The target is the Phage-Barnase-EndoU-ColicinE5/D-RelE like nuclease 3 domain-containing protein from bacteria.

Target sequence: MSNFLWEEHDFRVIIGSTTIDFDPEKEEKNRKTHKYSLLSAVYFLERVILPVPQPPYISRVALSNKDEIRHEHMTVDSEGNVVFFVSTMREKETVRVISLRRASSEERKVFKYFTGFEEKKA

Starting binder sequence: MFEFPPDARKLYWVIVEFRNKRTGKVTVARGLVALDENGDVVGIELEPADPDQDPAELAFLVQRFADDIIEEIEEQLRRR

Predicted complex (target, then binder):
């Protein structure tokens, strides 16, 4: 351990304006049903916010049965799987994550069409 | 994948900058903070912003200032 780490330091905290939230009951259900935590979408959404090279990512606007605007997203998780997740925008830059799962075979075909990415076979 | 505590309700992206007062060297961490329904921090996950940064040195600084970082986060969010 270097001596400089014990020296006097100050620190500054910068907190982003975007908030990610989720419904706790939906989080529990999503983990049981799809083996993903809705919280993992935070790492995927970082790819939209930061101006750095990212894994393949596509999204689109979708409407629900009511006047709620939803966004559907597809990208690649850390294990190379194509994932599909749904969010909605709330007031004060809050993004609510509704669901997150592995993309279906039809969704993976769409993803490959737009990005060229294909999962490796097991 | 790390798990946040089951009482986490909201997440924010966070950056923490440490400055050595003698040398001016800046060490930067980035990551996530989780809050419960009362606005109390229940989890923090930080990693080096610089890929060349020694993660053990960052972990030392984060641990040294952990309580103060948490208080600052809660204070900033309370003012929003």
């Amino acid at each position: 351990m270097s001596n400089f780490l014990w020296e006097e330091h100050d620190f500054r905290v910068i907190i982003g304006s975007t908030t990610i939230d989720f419904d706790p009951e939906k989080e529990e259900k999503n983990r049981k049903t799809h083996k993903y935590s809705l919280l993992s979408a935070v790492y995927f959404l970082e790819r939209v916010i930061l101006p750095v090279p990212q894994p393949p990512y596509i999204s689109r606007v979708a409407l629900s049965n009511k006047d709620e605007i939803r966004h559907e997203h597809m990208t690649v998780d850390s294990e190379g799987n194509v994932v599909f997740f749904v969010s909605t925008m709330r007031e004060k830059e809050t993004v609510r994550v509704i669901s997150l799962r592995r993309a279906s075979s039809e969704e993976r075909k769409v993803f490959k069409y737009f990005t060229g990415f294909e999962e490796k076979k097991a | 994948m790390f798990e946040f505590p089951p009482d986490a309700r909201k997440l924010y992206w966070v950056i923490v900058e440490f400055r050595n007062k003698r040398t001016g060297k800046v060490t930067v961490a980035r990551g996530l903070v989780a809050l419960d329904e009362n606005g109390d921090v229940v989890g923090i996950e930080l990693e080096p912003a610089d890929p060349d940064q020694d993660p053990a040195e960052l972990a030392f600084l984060v641990q040294r200032f952990a309580d103060d970082i948490i208080e600052e986060i809660e204070e900033q969010l309370r003012r929003r």

All structures and outcomes below are computed predictions of the interface, and none was measured in a lab.

## Variant 1: R9->Y/F18->Y

Both mutations fell in the binder's first strand, where R9 lay against target P24 and F18 against target F11. The variant ranked far worse than the starting design, which remained the incumbent. The model could not place the binder reliably, so there were no contacts to show which tyrosine was responsible.

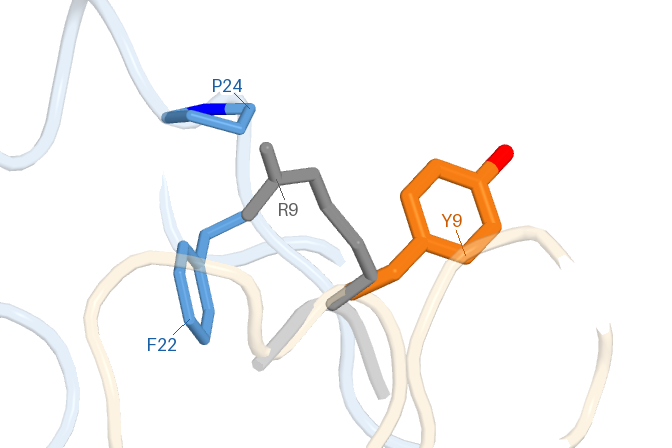
Binder R9->Y near target F22 and P24, with the old side chain gray, the new one orange and target residues blue. Dashes in these pictures mark polar contacts in a single prediction; only those that persist from model to model count as bonds in the text.

## Variant 2: L32->H/F60->Y

Binder L32, in the third strand, touched target V42, while F60 in the helix met target M1, L5 and W6. This pair ranked better and became the incumbent.

H32 reached target Y43 as well as V42, and binder F4 settled against target S40, V42 and Y43. Y60 had no stable partner, and the binder helix let go of target L5. The new contacts hinted at a benefit around position 32, though the mutations were not separated here.

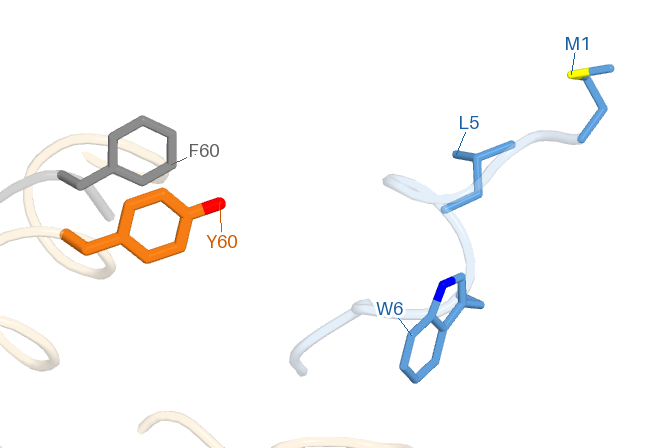
Binder F60->Y with target M1, L5 and W6.

## Variant 3: L11->S/V14->A

In the first strand, binder L11 made a backbone hydrogen bond with target I20 and packed against target L39 and V42. Binder V14 rested on target I15. The changes were expected to hurt and were dropped.

S11 kept the backbone bond but lost the packing, and A14 only grazed target I14. A hydroxyl in greasy surroundings could explain the result, as could the loss of the valine, which suits a strand better than alanine does.

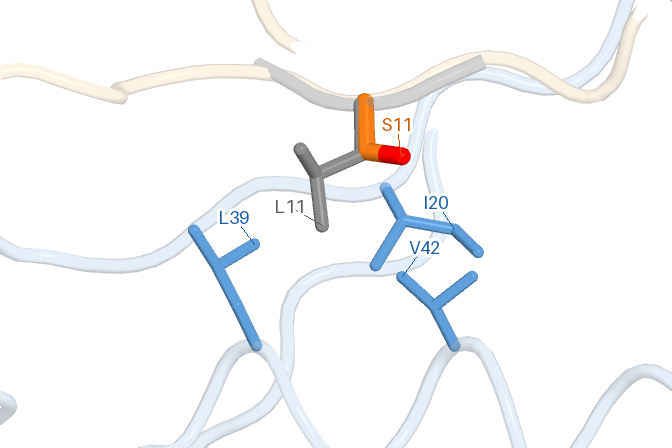
Binder L11->S with target I20, L39 and V42.

## Variant 4: W13->I

Binder W13, also in the first strand, spread across target T18, I20, V42, L45, E46 and I49. It hydrogen-bonded to the backbones of target G16 and V42. Isoleucine ranked better and was carried forward.

I13 kept the G16 bond and a smaller footprint on target I20, L45 and E46. Nearby, binder H32 gained a hydrogen bond to target E46, binder Y12 reached target T18, and binder E45 met target Y43. A compact, strand-favoring side chain probably let its neighbors fit more closely than the bulky indole had.

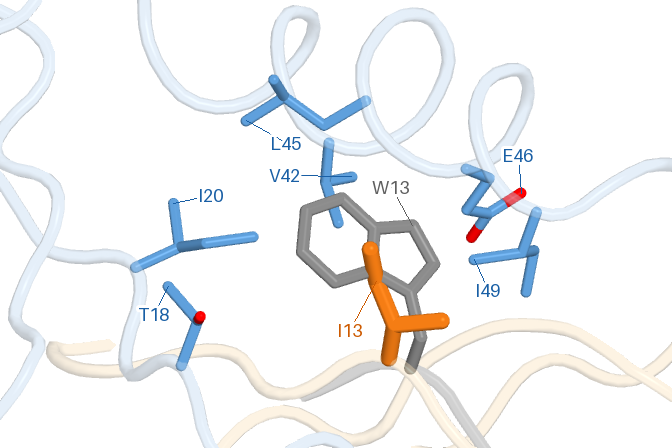
Binder W13->I with target T18, I20, V42, L45, E46 and I49.

## Variant 5: F4->P

In the binder's N-terminal loop, F4 covered target L39, S40, V42 and Y43. With proline there, the design ranked worse, so phenylalanine stayed.

P4 touched only target S37 and L39. Binder F2 picked up target L39 too, but that apparently did not replace a large hydrophobic side chain reaching along the target helix to Y43.

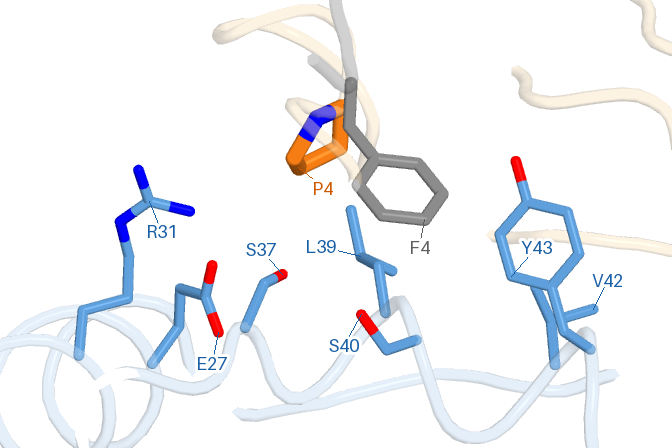
Binder F4->P with target residues including S37, L39, S40, V42 and Y43.

## Variant 6: F2->Y

Binder F2, in the same loop, had no consistent contact with the target. Tyrosine left the ranking essentially unchanged and was not adopted. Y2 found no lasting partner either, so in this background the added hydroxyl seemed to have nothing to do.

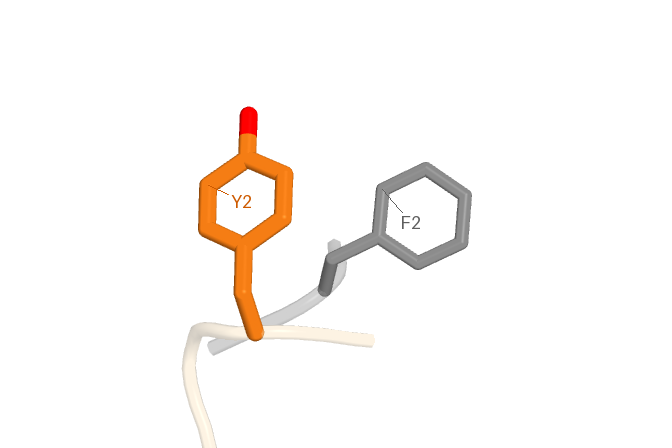
Binder F2->Y, with no target residue close enough to draw.

## Variant 7: A8->M/R19->I

Binder loop residue A8 just brushed target F22 and L39. R19, in the first strand, paired with target D10 through both backbone hydrogen bonding and a salt bridge. The combination was expected to hurt badly and was discarded.

M8 packed against target L39. I19 kept the backbone pairing and touched target F11, but could not form the salt bridge. Losing the positive charge beside an aspartate was a plausible cost, although the methionine may also have disturbed the fit, since binder Y12 lost contacts with target T18 and T19.

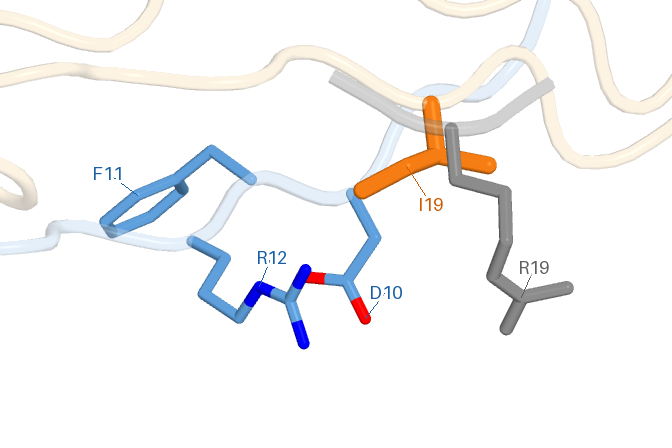
Binder R19->I with target D10, F11 and R12.

## Variant 8: F2->Y/L11->A

Binder F2 was still without a steady partner, and L11 still packed on target L39 and V42 while bonding to the backbone of target I20. Together the mutations ranked better, giving a new incumbent.

A11 retained the backbone bond and the V42 contact. Y2 now lay against target S40, Y43, F44 and S78 and hydrogen-bonded to the S78 backbone, while binder K10 reached target D21. Since F2->Y alone had made no difference, the gain depended on L11->A. The small methyl group may have made room for the N-terminal loop to dock, but alanine was never tested without the tyrosine.

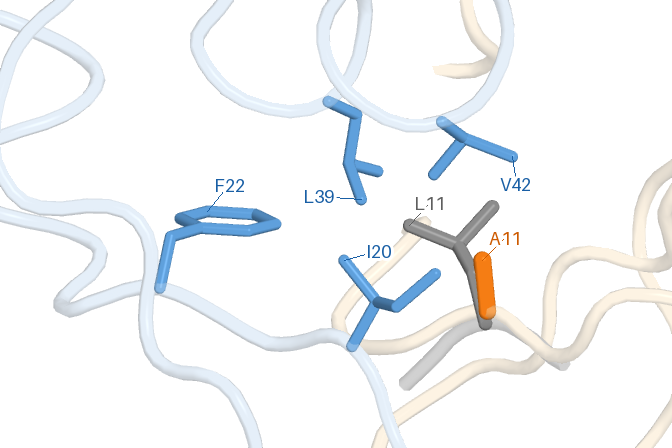
Binder L11->A with target I20, F22, L39 and V42.

## Variant 9: M1->L/Y2->S

Binder M1 made only glancing contact with target E79, whereas Y2 sat among target S40, Y43, F44 and S78. This variant ranked worse, and the incumbent stood.

L1 was as peripheral as the methionine, and S2 merely skimmed target Y43. Binder A11 and I13 also lost their packing on target V42 and L45, respectively. Removing the aromatic ring that held the loop down was the likelier cause.

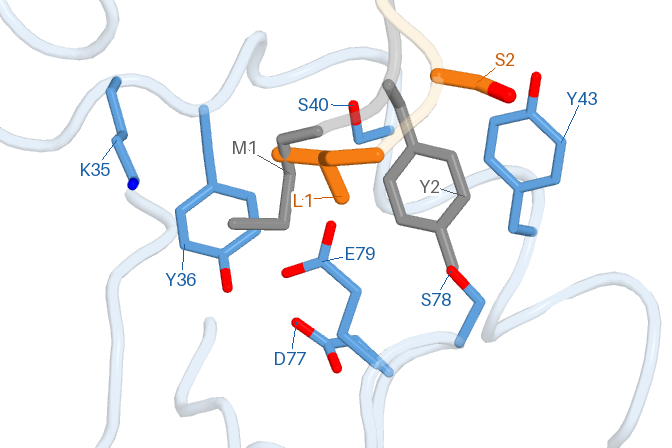
Binder M1->L/Y2->S with target residues including S40, Y43, S78 and E79.

## Variant 10: H32->V

From the third strand, binder H32 packed against target V42 and Y43 and hydrogen-bonded to target E46 through both side chain and backbone. Valine ranked far worse and was rejected.

V32 preserved the packing but lost the bonds to E46, and binder Y2 lost its bond to target S78. This single mutation suggested that hydrophobic contact was not enough here. Histidine could both lie against the target helix and offer its glutamate a polar partner.

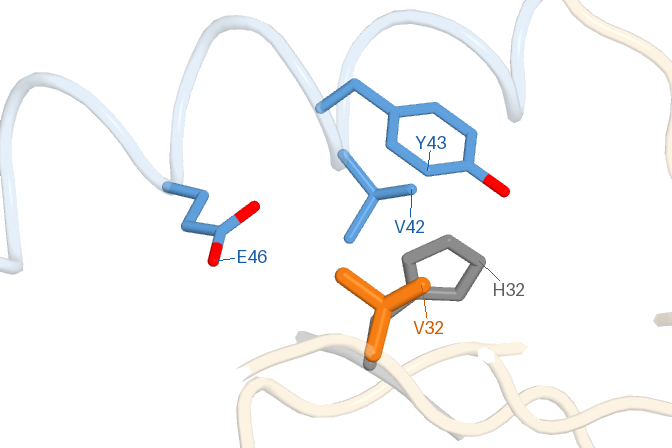
Binder H32->V with target V42, Y43 and E46.

## Variant 11: K10->L/A11->M

Binder K10 lay against target T19 and D21, and A11 touched target V42 beside its backbone bond to target I20. The prediction was that this pair would hurt considerably, so neither mutation was kept.

L10 held on to T19 but lost D21. M11 added packing on target I20 and L39, evidently without rescuing the design. Methionine may have restored the crowding that alanine had relieved, and leucine removed a positive charge near an acidic residue. Either could have mattered.

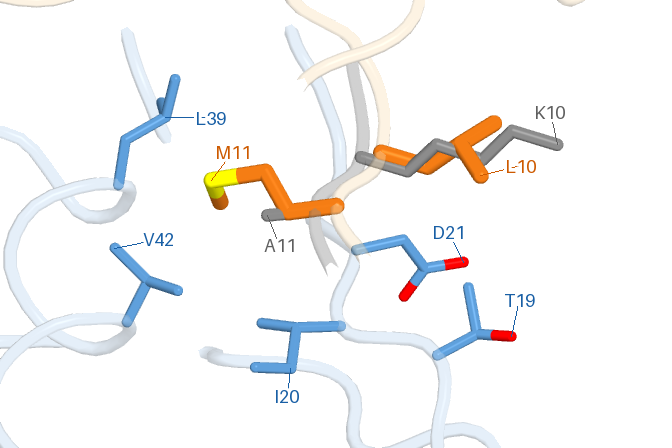
Binder K10->L/A11->M with target T19, I20, D21, L39 and V42.

## Variant 12: R19->Y/G31->Y

Binder R19 formed its salt bridge and backbone pairing with target D10, while G31, in a loop just before the third strand, hardly reached target E46. The double tyrosine ranked far below the incumbent and was set aside.

Y19 kept the backbone pairing but turned to target R12, packing on it and hydrogen-bonding to it. Y31 found no stable contact, and binder Y2 slipped off target F44 and S78. As in variant 7, a large drop accompanied loss of the D10 salt bridge, though replacing a loop glycine could also have strained the binder.

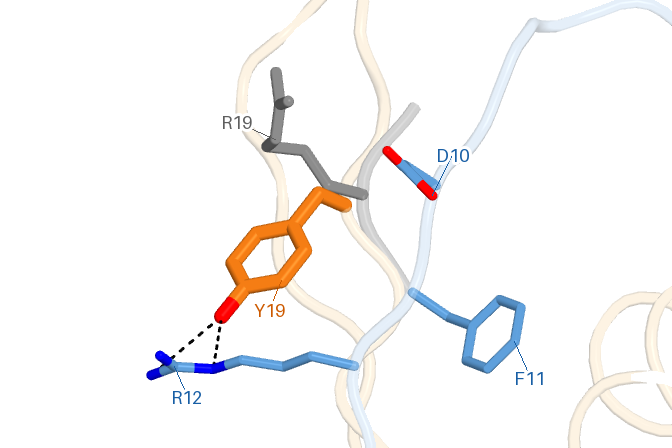
Binder R19->Y with target D10, F11 and R12.

## Variant 13: Y12->H/G31->R

Binder Y12 packed on target I15, T18 and T19 and hydrogen-bonded to T19. G31 sat at the fringe of target E46. These mutations were expected to hurt, and the incumbent was retained.

H12 gave up packing on T18 but added hydrogen bonds to the backbone of target G16 and T18. R31 touched target Y43 and formed a salt bridge with E46. Meanwhile, binder I13 lost target I20 and L45, and binder V14 lost target I15. The new polar contacts may have come at the expense of hydrophobic packing along the strand.

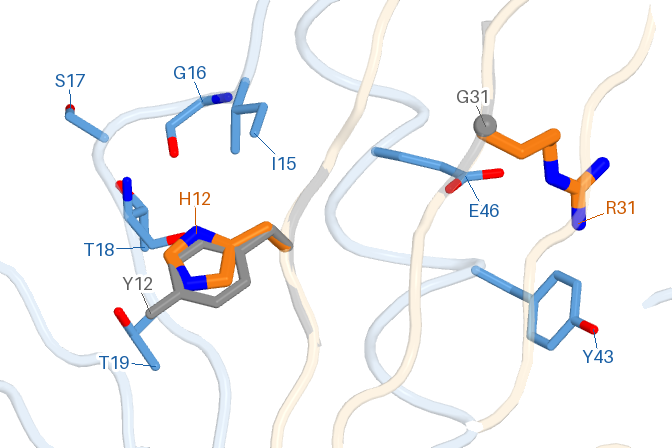
Binder Y12->H/G31->R with target residues including I15, G16, T18, T19, Y43 and E46.

## Variant 14: Y60->F

By this point Y60, on the binder helix, rested against target F4. Going back to phenylalanine ranked about the same, and tyrosine stayed.

F60 recovered target M1, L5 and W6, and the rest of the helix regained its contacts with target L5. These apparently added little. The result also pointed to L32->H as the useful half of variant 2, although the background had since changed.

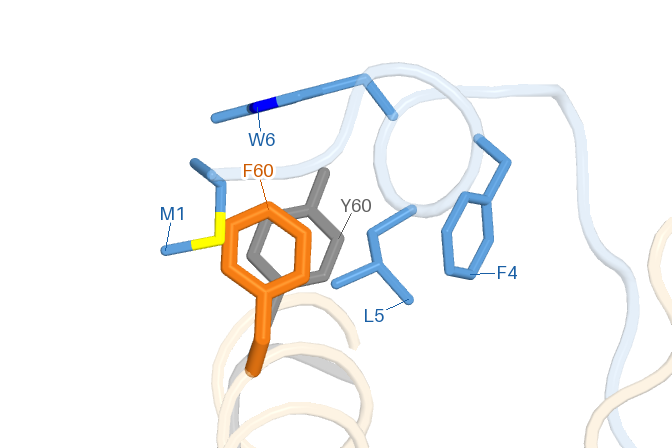
Binder Y60->F with target M1, F4, L5 and W6.

## Variant 15: F18->V/E72->W

Binder F18 in the first strand and E72 in the helix both packed against target F11, with E72 also touching target V13. The variant ranked worse and was not kept.

V18 touched target H9 instead, and W72 retained only V13. Binder V16 also came off target F11, and binder Q76 lost its bond to the backbone of target V13. The pair seemed to dismantle much of the cluster around F11, but neither mutation could be singled out.

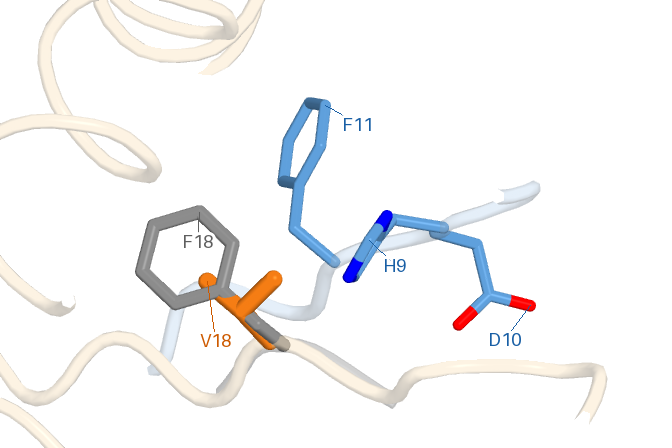
Binder F18->V with target H9, D10 and F11.

## Variant 16: M1->Y

At the binder's N-terminus, M1 scarcely contacted target E79. Tyrosine was expected to hurt, so methionine remained.

Y1 packed against target K35, while binder Y2 lost its packing on target S78. The new ring may have tugged its neighbor out of a more useful position.

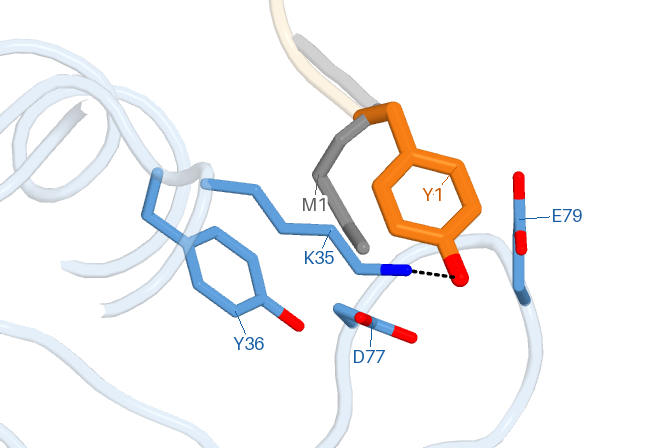
Binder M1->Y with target K35, Y36, D77 and E79.

## Variant 17: M1->H/F4->L

Binder M1 was again only near target E79, and F4 packed on target L39, S40 and Y43. The ranking barely moved, and the incumbent was unchanged.

H1 hydrogen-bonded to E79, and L4 covered target L39, V42 and Y43. Binder Y2 traded its bond to target S78 for bonds to target S40 and R47. The loop appeared to have found a comparable arrangement, with leucine supplying the hydrophobic reach that proline had lacked.

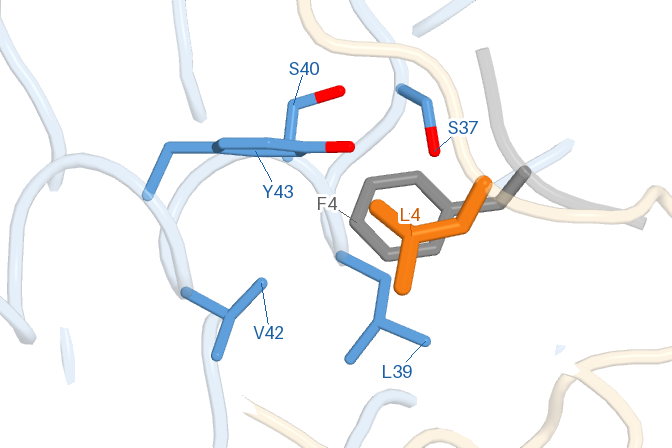
Binder F4->L with target S37, L39, S40, V42 and Y43.

## Variant 18: A11->S/R64->F

Binder A11 touched target V42 and paired with the backbone of target I20. R64, in the helix, hydrogen-bonded to the backbone of target E7. This combination ranked much worse and was dropped.

S11 kept alanine's contacts, while F64 had no persistent partner. The lost arginine bond was one possible cost. Another was placing a hydroxyl in a nonpolar site, as in variant 3, though the contacts at position 11 showed no sign of that penalty.

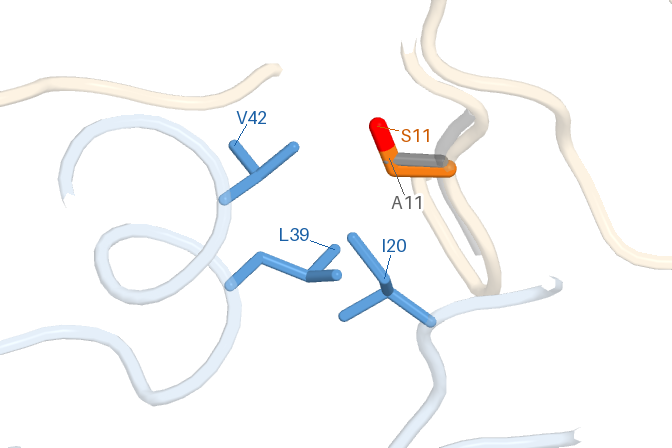
Binder A11->S with target I20, L39 and V42.

## Variant 19: R64->F/R80->M

Besides binder R64 and its bond to target E7, this variant changed the C-terminal R80, which packed on target I15 and hydrogen-bonded to the backbone of target I15 and G16. Replacing both arginines was expected to hurt, and the incumbent held.

F64 packed on target W6, and M80 only brushed target I15, G16 and S17. Neither side chain could donate the lost hydrogen bonds. Binder N20 and R22 also lost their polar contacts with target E7, so the cost probably reflected weaker anchoring at both ends of the paired strand.

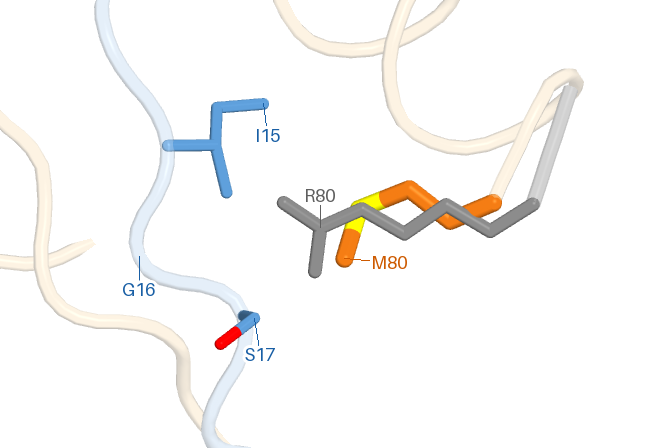
Binder R80->M with target I15, G16 and S17.

## What the predictions favor

The best design was variant 8, which carried F2->Y/L11->A/W13->I/L32->H/F60->Y. It ranked far better than the start, with a confidently predicted interface.

Final binder sequence: MYEFPPDARKAYIVIVEFRNKRTGKVTVARGHVALDENGDVVGIELEPADPDQDPAELAYLVQRFADDIIEEIEEQLRRR

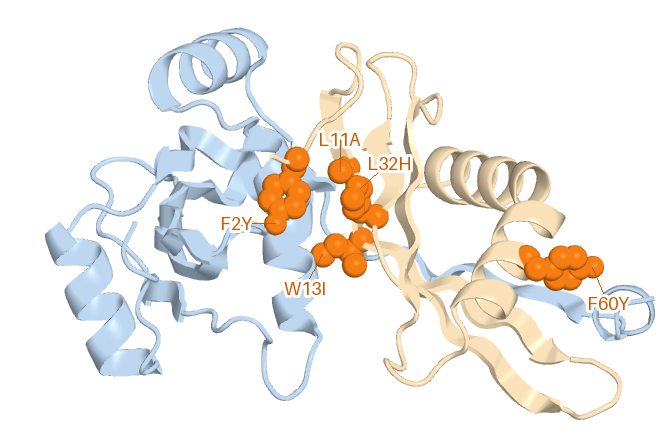
The final complex, with the target pale blue, the binder pale orange and the side chains that differ from the start as orange spheres.

The modelled interface rested on strand pairing, with binder positions 11, 13, 15, 17, 19 and 21 bonding to the backbone of target I20, G16, I14, R12, D10 and E8. Binder V16, F18, F65, I69 and E72 enclosed target F11, while I73 and L77 covered target I15. The predictions favored keeping this packing, along with binder R19 opposite target D10 and the backbone-binding R64 and R80, although those arginines were only changed in double mutants.

Against the target helix spanning L39 to E46, the predictions favored compact nonpolar side chains, namely alanine at binder position 11 and isoleucine at 13. They also favored histidine at 32 to engage target E46, a sizable hydrophobic residue at 4 and, alongside A11, tyrosine at 2. Position 60 accepted either phenylalanine or tyrosine.

The clearest things to avoid were valine at binder position 32, proline at 4 and tyrosine at 1. Variants with serine or methionine at 11, or a large residue replacing G31, also ranked worse, though always in combination with another mutation. Extra contacts did not reliably improve predicted binding, especially when they displaced existing packing or hydrogen bonds.